Student: The target is a sulfurtransferase from a Deltaproteobacteria bacterium: MVVYDRLGGFSAGRVWWTLRYAGHERVSLLDGGFAGWVAQGRPVTAAVPGFPQAEFRARPRPELLRDKADVLRIVRDGGAQIVDARSAERFRGEGEEHTRRKGHIPGSRSVPYDRNLRGDPPSFRSLSELRDVYARAGVDLERPIVTTCGSGVTAALDAFALALLGHRNVSVYDGSWAEWGDCDDVPIATGDQ

The starting design is a 63-residue minibinder: SKKTYVVVEQYPPDPDNPDITYLGAFIYEVDEDGKERLIAGMLFRVDKDGKEKYIASIDLRNQ

The two are predicted to dock like this:
């Protein structure tokens, strides 16, 4: 309920950790690459090698949470592109779901979240590879995008990958398939389309 | 010399686990002329206890 405000106030500590992490990764790349990495930290005050001074800038995120009514409008008029970050099986209506209905929101593009990643531990694909991922899915990077998922990191990961490509007109349908798949008053599609 | 700044963006909570959120960090380098260049990105998961887990990153300096 107030998680958003507390996380916003918590952001200063995250910025400090991000600076340490980025400095470490930059040094590692100069020395021949990344090893597996898991962020672990406690509050520590220290200079960050390679990033001797950084400024924190809060940028208002123009991201808007979309609700069911917004997505219904998009299905009806095509004002945005819906990108489904769930597995291809769930998109087709063939995977397991806890909802009464299976499938996807009509007109959605299937981009399972893991197509943005490579390696173990995972990193994002290069920018040229990411452009290819979305192009093969039929996503037009010049038009508005709404990401959706069933659970987990999937919608956020697609949205972040799109932001790395410089596409800022991305919002998230937070109800996702968990909501849509239990509504009787919305359209659904199955299969690859 | 060049300066660095970080923009942190918050993504909506996980719909199935509302105590889970995601933080995206964008790391910019600013040259002496004020031109900005995105040089790295990182994505983190934050659980109910405030514990952060690295998800993925990219170094963009050579792309």
């Amino acid at each position: 309920m107030v998680v958003y405000d507390r996380l916003g106030g918590f952001s200063a500590g995250r910025v400090w950790w991000t600076l340490r992490y980025a400095g470490h990764e930059r040094v590692s790349l100069l020395d021949g690459g990344f090893a597996g990495w898991v962020a672990q930290g406690r509050p520590v005050t220290a200079a960050v090698p390679g990033f001797p001074q950084a400024e924190f800038r809060a940028r208002p995120r123009p991201e808007l949470l979309r609700d069911k009514a917004d997505v219904l409008r998009i299905v009806r008029d095509g004002g945005a592109q819906i990108v489904d970050a769930r597995s291809a099986e769930r998109f087709r209506g063939e995977g397991e779901e806890h909802t009464r209905r299976k499938g996807h929101i009509p007109g959605s593009r299937s981009v399972p979240y893991d197509r943005n990643l490579r390696g173990d531990p995972p990193s994002f694909r290069s920018l040229s590879e990411l452009r290819d991922v979305y192009a093969r899915a039929g996503v037009d990077l010049e038009r508005p995008i709404v990401t959706t998922c069933g659970s987990g990191v999937t919608a956020a990961l697609d949205a972040f990958a799109l932001a790395l490509l410089g596409h800022r007109n991305v919002s998230v349908y937070d109800g996702s398939w968990a909501e849509w798949g239990d509504c009787d008053d919305v359209p659904i599609a199955t299969g690859d389309q | 010399s060049k300066k660095t700044y970080v923009v942190v963006e918050q993504y909506p909570p996980d719909p199935d686990n509302p105590d889970i959120t995601y933080l995206g960090a964008f790391i910019y380098e600013v040259d002496e002329d004020g031109k900005e260049r995105l040089i790295a990105g990182m994505l983190f998961r934050v659980d109910k206890d405030g514990k952060e887990k690295y998800i993925a990153s990219i170094d963009l300096r050579n792309q």

Where does it sit?

Tutor: Its first strand pairs with the target's E55 and R57, and its last with F124. Between them, its side chains cover a largely hydrophobic helix from target V153 to L164. Nothing here is measured in a lab: structures and outcomes alike are computed.

Student: Would the design with T4M, Q10F and Y22T bind better or worse than the start?

Tutor: Far better, by prediction, so it becomes the template. Binder M4, on the first strand, keeps its backbone hydrogen bond to target E55 and packs on P52 instead of F51. Binder F10 gives up target Y4 and L7, only grazing L64. Binder T22 loses the tyrosine's hydrogen bonds but still touches target V153. The pose shifts, and no single substitution can take the credit.

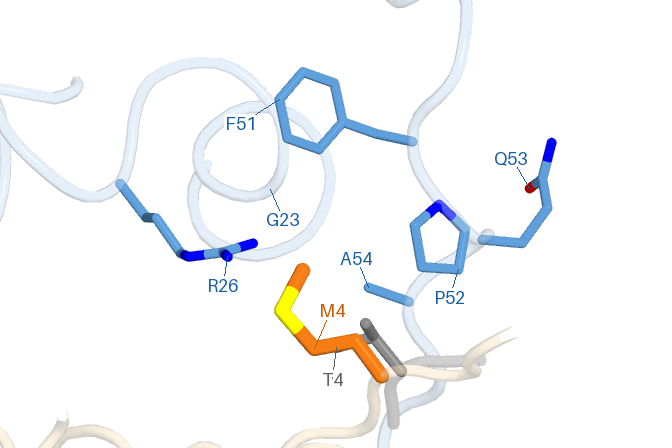
T4M near target F51 and P52, with the old side chain gray, the new one orange and target residues blue. Dashes in these pictures mark polar contacts in a single prediction; the text counts only contacts that most of the models share.

Student: Can T22Y with F26Q out-bind the template?

Tutor: No, it is predicted to fall far short. On the second strand, binder Y22 regains hydrogen bonds to the backbone of target G152 and V153. Binder Q26 stays on target F160 and A163 and hydrogen-bonds to the latter, but loses L164. A polar amide may suit that greasy patch poorly, though the restored tyrosine could also be responsible.

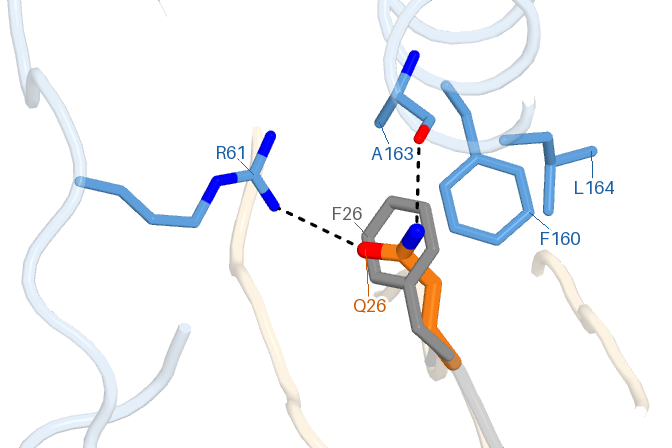
F26Q beside target F160, A163 and L164.

Student: Is the binder worse after P12E, P13V and R61E?

Tutor: Yes, predicted binding is far worse, with no reliable placement. In the template, binder P12 rests on target L65, V172 and D174, P13 brushes D174, and binder R61 has no lasting contact. Removing the prolines may loosen their loop, and glutamate near D174 could be repelled.

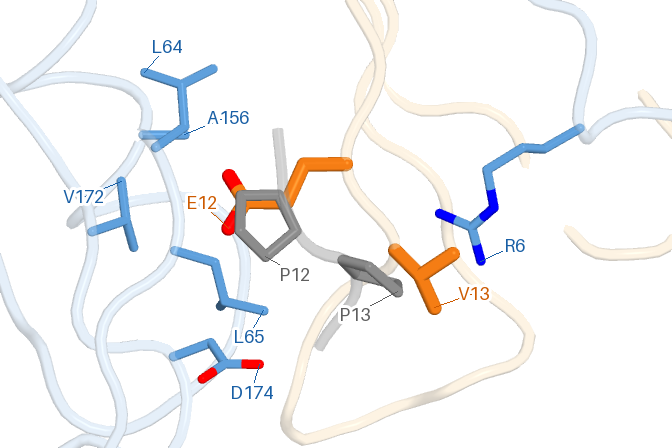
P12E and P13V overlaid on the template's pose, near target L65, V172 and D174.

Student: Before I order F10R with G24Y, do they hurt binding?

Tutor: Yes, predicted binding suffers greatly. Binder R10, like the phenylalanine, only skims the target. Binder G24 hardly reaches target F160, whereas Y24 packs on A159 and F160 and hydrogen-bonds to A156. But the pose moves, and binder Y11 loses F160, so the new ring may crowd out an existing contact.

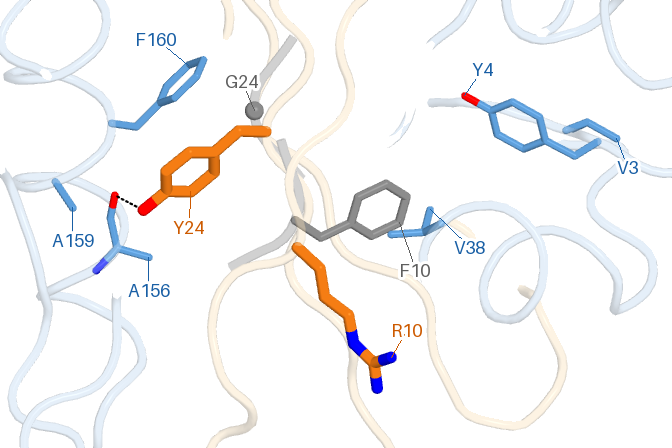
F10R and G24Y with target Y4, V38, A156 and F160.

Student: Can you tell me whether M4T with P15S damages the interface?

Tutor: No, binding likely holds, and the template stays. Binder T4 trades target P52 and E55 for the target's F10. In the loop, binder P15 just brushes target D174, while S15 forms a backbone hydrogen bond with S151. Both substitutions could be neutral, or they could cancel.

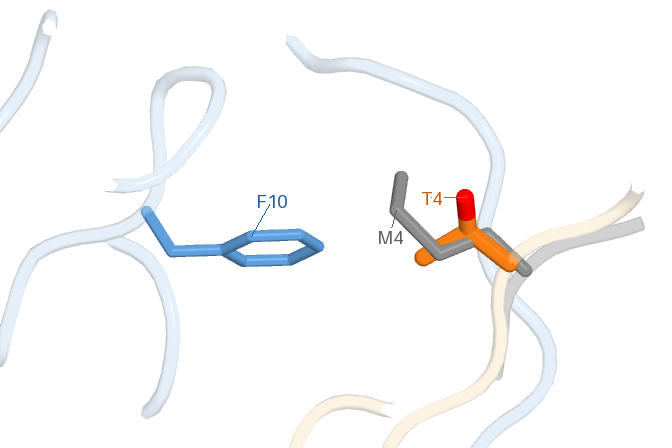
M4T beside target F10, with the old binder overlaid on the new pose.

Student: Would A25S with I58V bind better or worse?

Tutor: Worse, in the prediction. Binder residue 25 grazes target F160 either way, and V58, on the last strand, meets target F124 and L164 as isoleucine does. The pose shifts, but these contacts don't explain the loss.

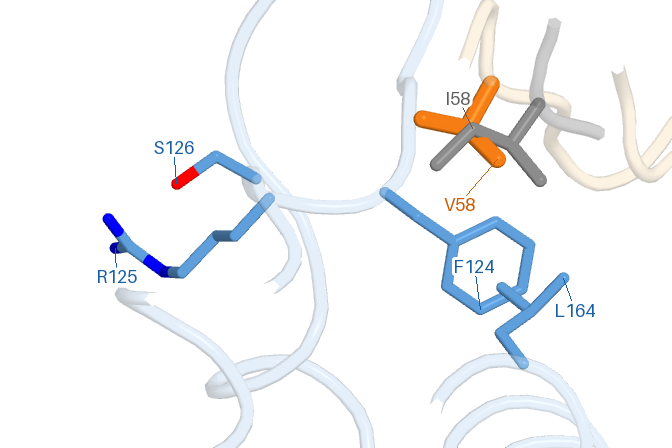
I58V near target F124 and L164.

Student: Can F10Q with P15S out-bind the template?

Tutor: Yes, it is predicted to, and it becomes the new template. Binder residue 10, glutamine again, still only skims target L64. Binder S15 again bonds to the backbone of target S151, plausibly helped by a flexibility and backbone NH that proline lacks. As the pose adjusts, binder Y11 gains target L64. Since P15S with M4T only ties, the serine alone may not account for the gain.

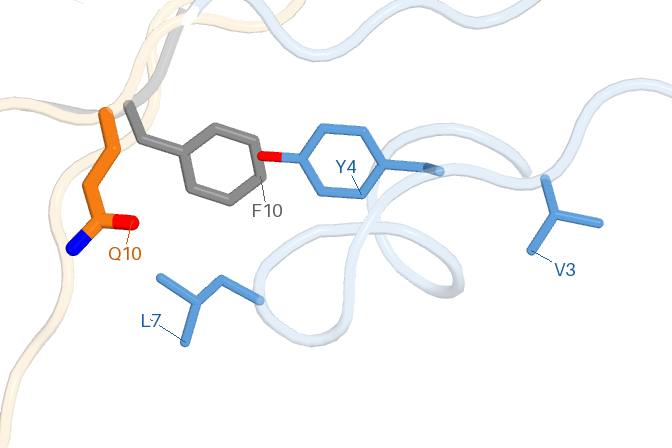
F10Q near target V3, Y4 and L7.

Student: Is the binder worse after E9S, D59S and Q63I?

Tutor: Yes, far worse by prediction, and it finds no dependable pose. In the template, binder E9 forms salt bridges with target R59 and R61, D59 has no steady partner, and terminal Q63 touches target S126 and hydrogen-bonds to L127. Losing the charge pairing is a plausible cause, though it isn't isolated.

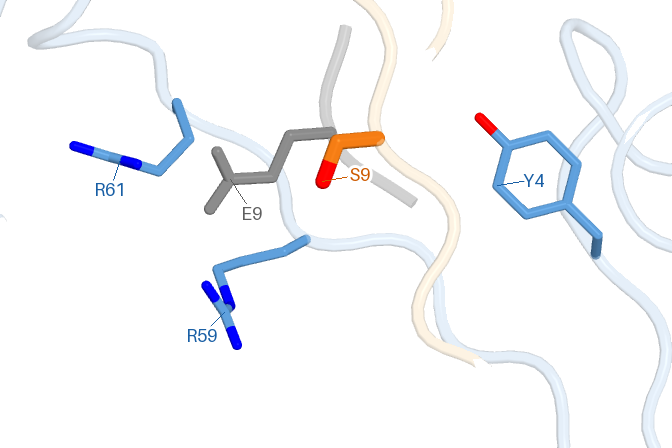
E9S overlaid on the template's pose, near target R59 and R61.

Student: Before D14N and S57M go on my order sheet, do they hurt?

Tutor: Yes, predicted binding suffers. Binder loop residue 14 moves from target G152 to V153, which binder T22 no longer touches. Binder M57 keeps the backbone pairing with target F124 and adds A12, but binder Y54 loses its hydrogen bond to target P122. The additions apparently don't repay the losses.

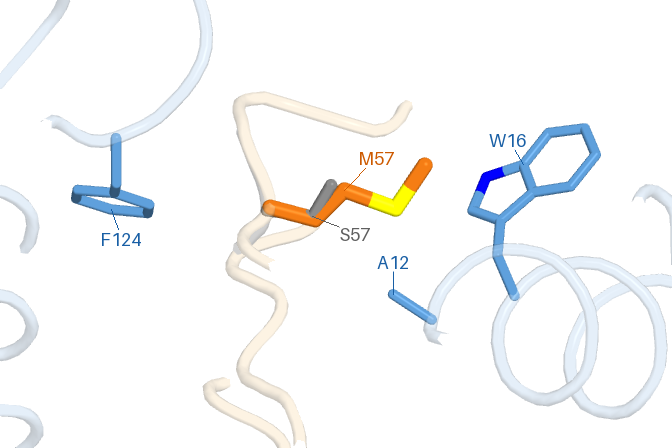
S57M with target A12, W16 and F124, the old binder overlaid on the new pose.

Student: Do L23R and Y54W damage the interface?

Tutor: Yes, binding likely suffers badly. Binder residue 23 makes no consistent contact before or after. On the last strand, binder W54 packs on target P121 and P122, but lacks the tyrosine's hydrogen bond to the P122 backbone. That hydroxyl may matter, although the arginine could also contribute to the shifted pose.

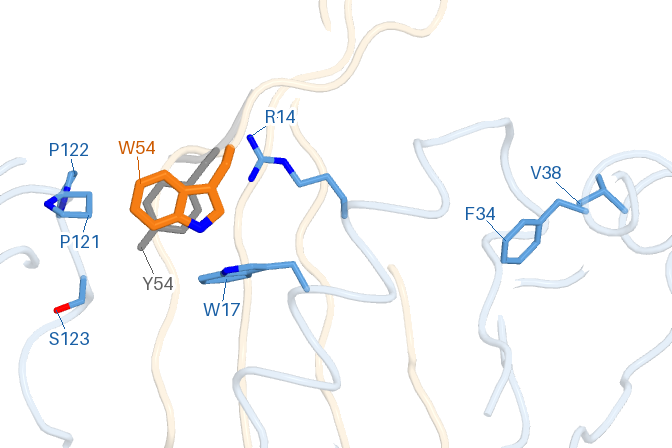
Y54W beside target P121, P122 and S123.

Student: Would E9Q, F44M and A56N together bind better or worse?

Tutor: Far worse, as modelled. Binder Q9 hydrogen-bonds to target R61 but cannot form salt bridges, and neighboring binder V8 loses its backbone pairing with target R57 and R59. Binder M44 gains only a light touch on target V15, while N56 keeps F124 and adds a hydrogen bond to P122. This again suggests that the charge at position 9 helps hold the first strand.

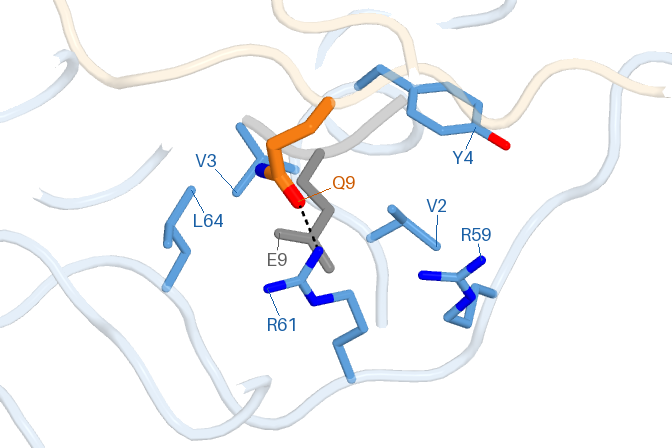
E9Q near target R59, R61 and L64.

Student: Can L43Y with S57F out-bind the template?

Tutor: No, it is predicted to fall far short, with no trustworthy pose. In the template, binder L43 on the third strand nestles against target F124, L157 and F160, and S57 pairs with the F124 backbone. Either aromatic ring might be too bulky here.

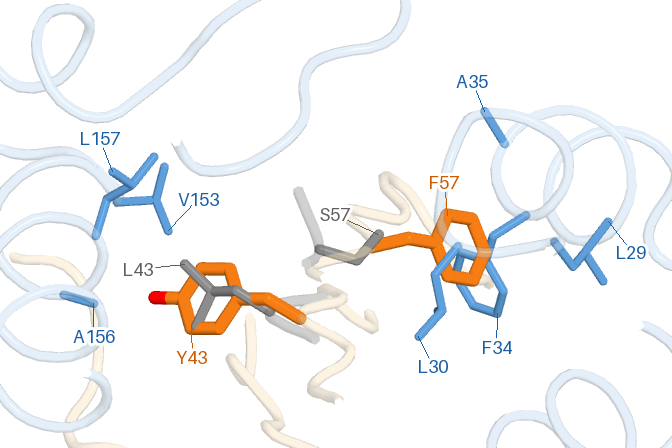
S57F and L43Y overlaid on the template's pose, near target F34, V153 and L157.

Student: Is the binder worse after Y11V and A40T?

Tutor: Yes, predicted binding is far worse. Binder Y11 spans target L64, A156, A159 and F160, whereas valine reaches only A156. Binder residue 40, previously without a stable contact, now touches target A12. Valine is probably too small to fill the ring's space.

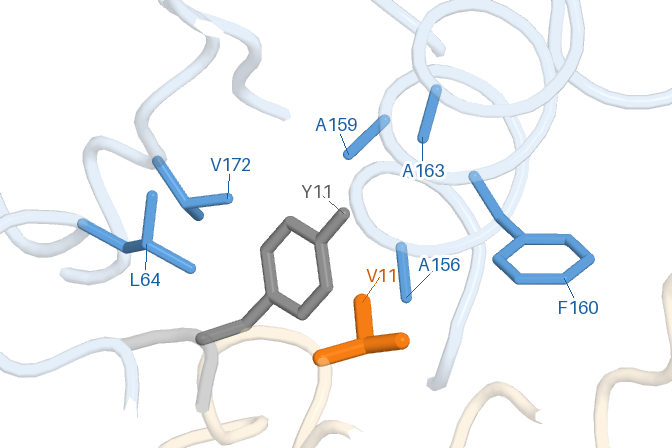
Y11V among target L64, A156, A159 and F160.

Student: Before I order E9P with R61A, do they hurt binding?

Tutor: Yes, the prediction is a large loss. Binder P9 gives up the salt bridges and just grazes target F160, while binder A61 gains target H24. Binder V6 and V8 lose backbone bonds to target E55 and R57. Proline probably disrupts the strand as well as removing the charge.

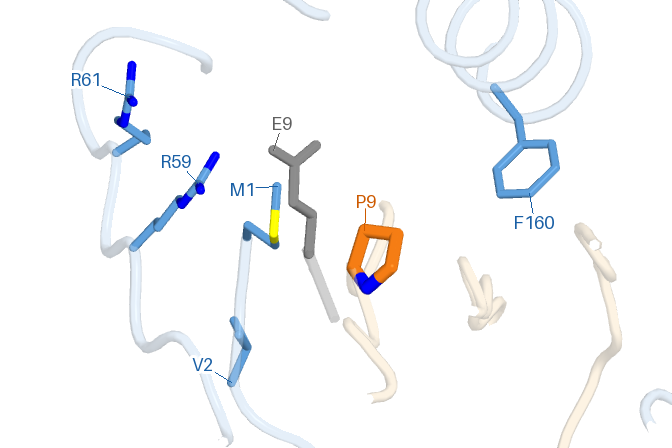
E9P near target R59, R61 and F160.

Student: Would Y11P with L43P damage the interface?

Tutor: Yes, binding likely suffers severely, and no convincing pose emerges. Binder Y11 and L43 both pack on target F160 in the template. Prolines would remove much of that hydrophobic surface and may distort both strands.

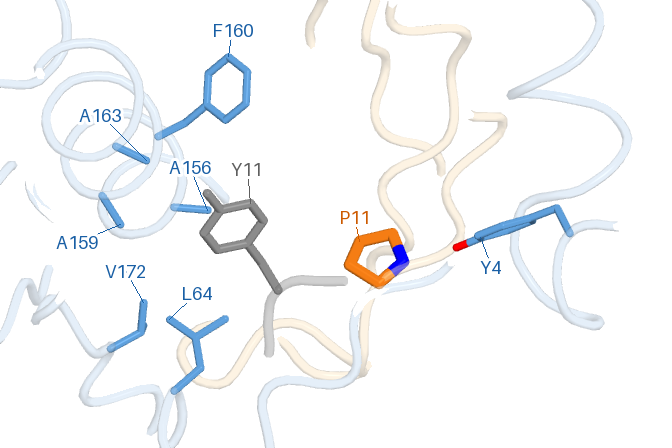
Y11P overlaid on the template's pose, near target L64, A156 and F160.

Student: Which design is best overall?

Tutor: The template from F10Q with P15S. It differs from the start by T4M, P15S and Y22T, and is predicted to bind far better, with a confidently modelled interface.

Its sequence is: SKKMYVVVEQYPPDSDNPDITTLGAFIYEVDEDGKERLIAGMLFRVDKDGKEKYIASIDLRNQ

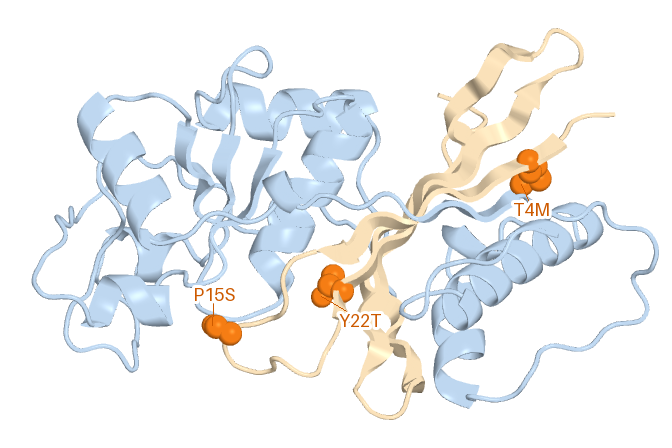
The final complex, with the target pale blue, the binder pale orange and side chains that differ from the start as orange spheres.

Student: So what does this target want from a binder?

Tutor: The predictions favor backbone pairing on both sides: binder M4, V6 and V8 along target E55 to R59, and binder S57 against F124. They favor an acid at binder position 9, facing target R59 and R61, and a large aromatic at 11 over L64, A156, A159 and F160. Hydrophobic binder F26, L43 and I58 cover the patch around target F124, F160 and L164. The best design also keeps binder P12 on target L65 and V172, S15 beside S151, a small T22 on V153, and Y54 bonded to P122.

Because substitutions come in groups, each preference is an inference. The predictions argue against prolines in the contacting strands, neutralizing position 9, shrinking 11, a polar residue at 26, and bulky additions at 24, 43 or 57. A new contact seems to offer little when it displaces an established one.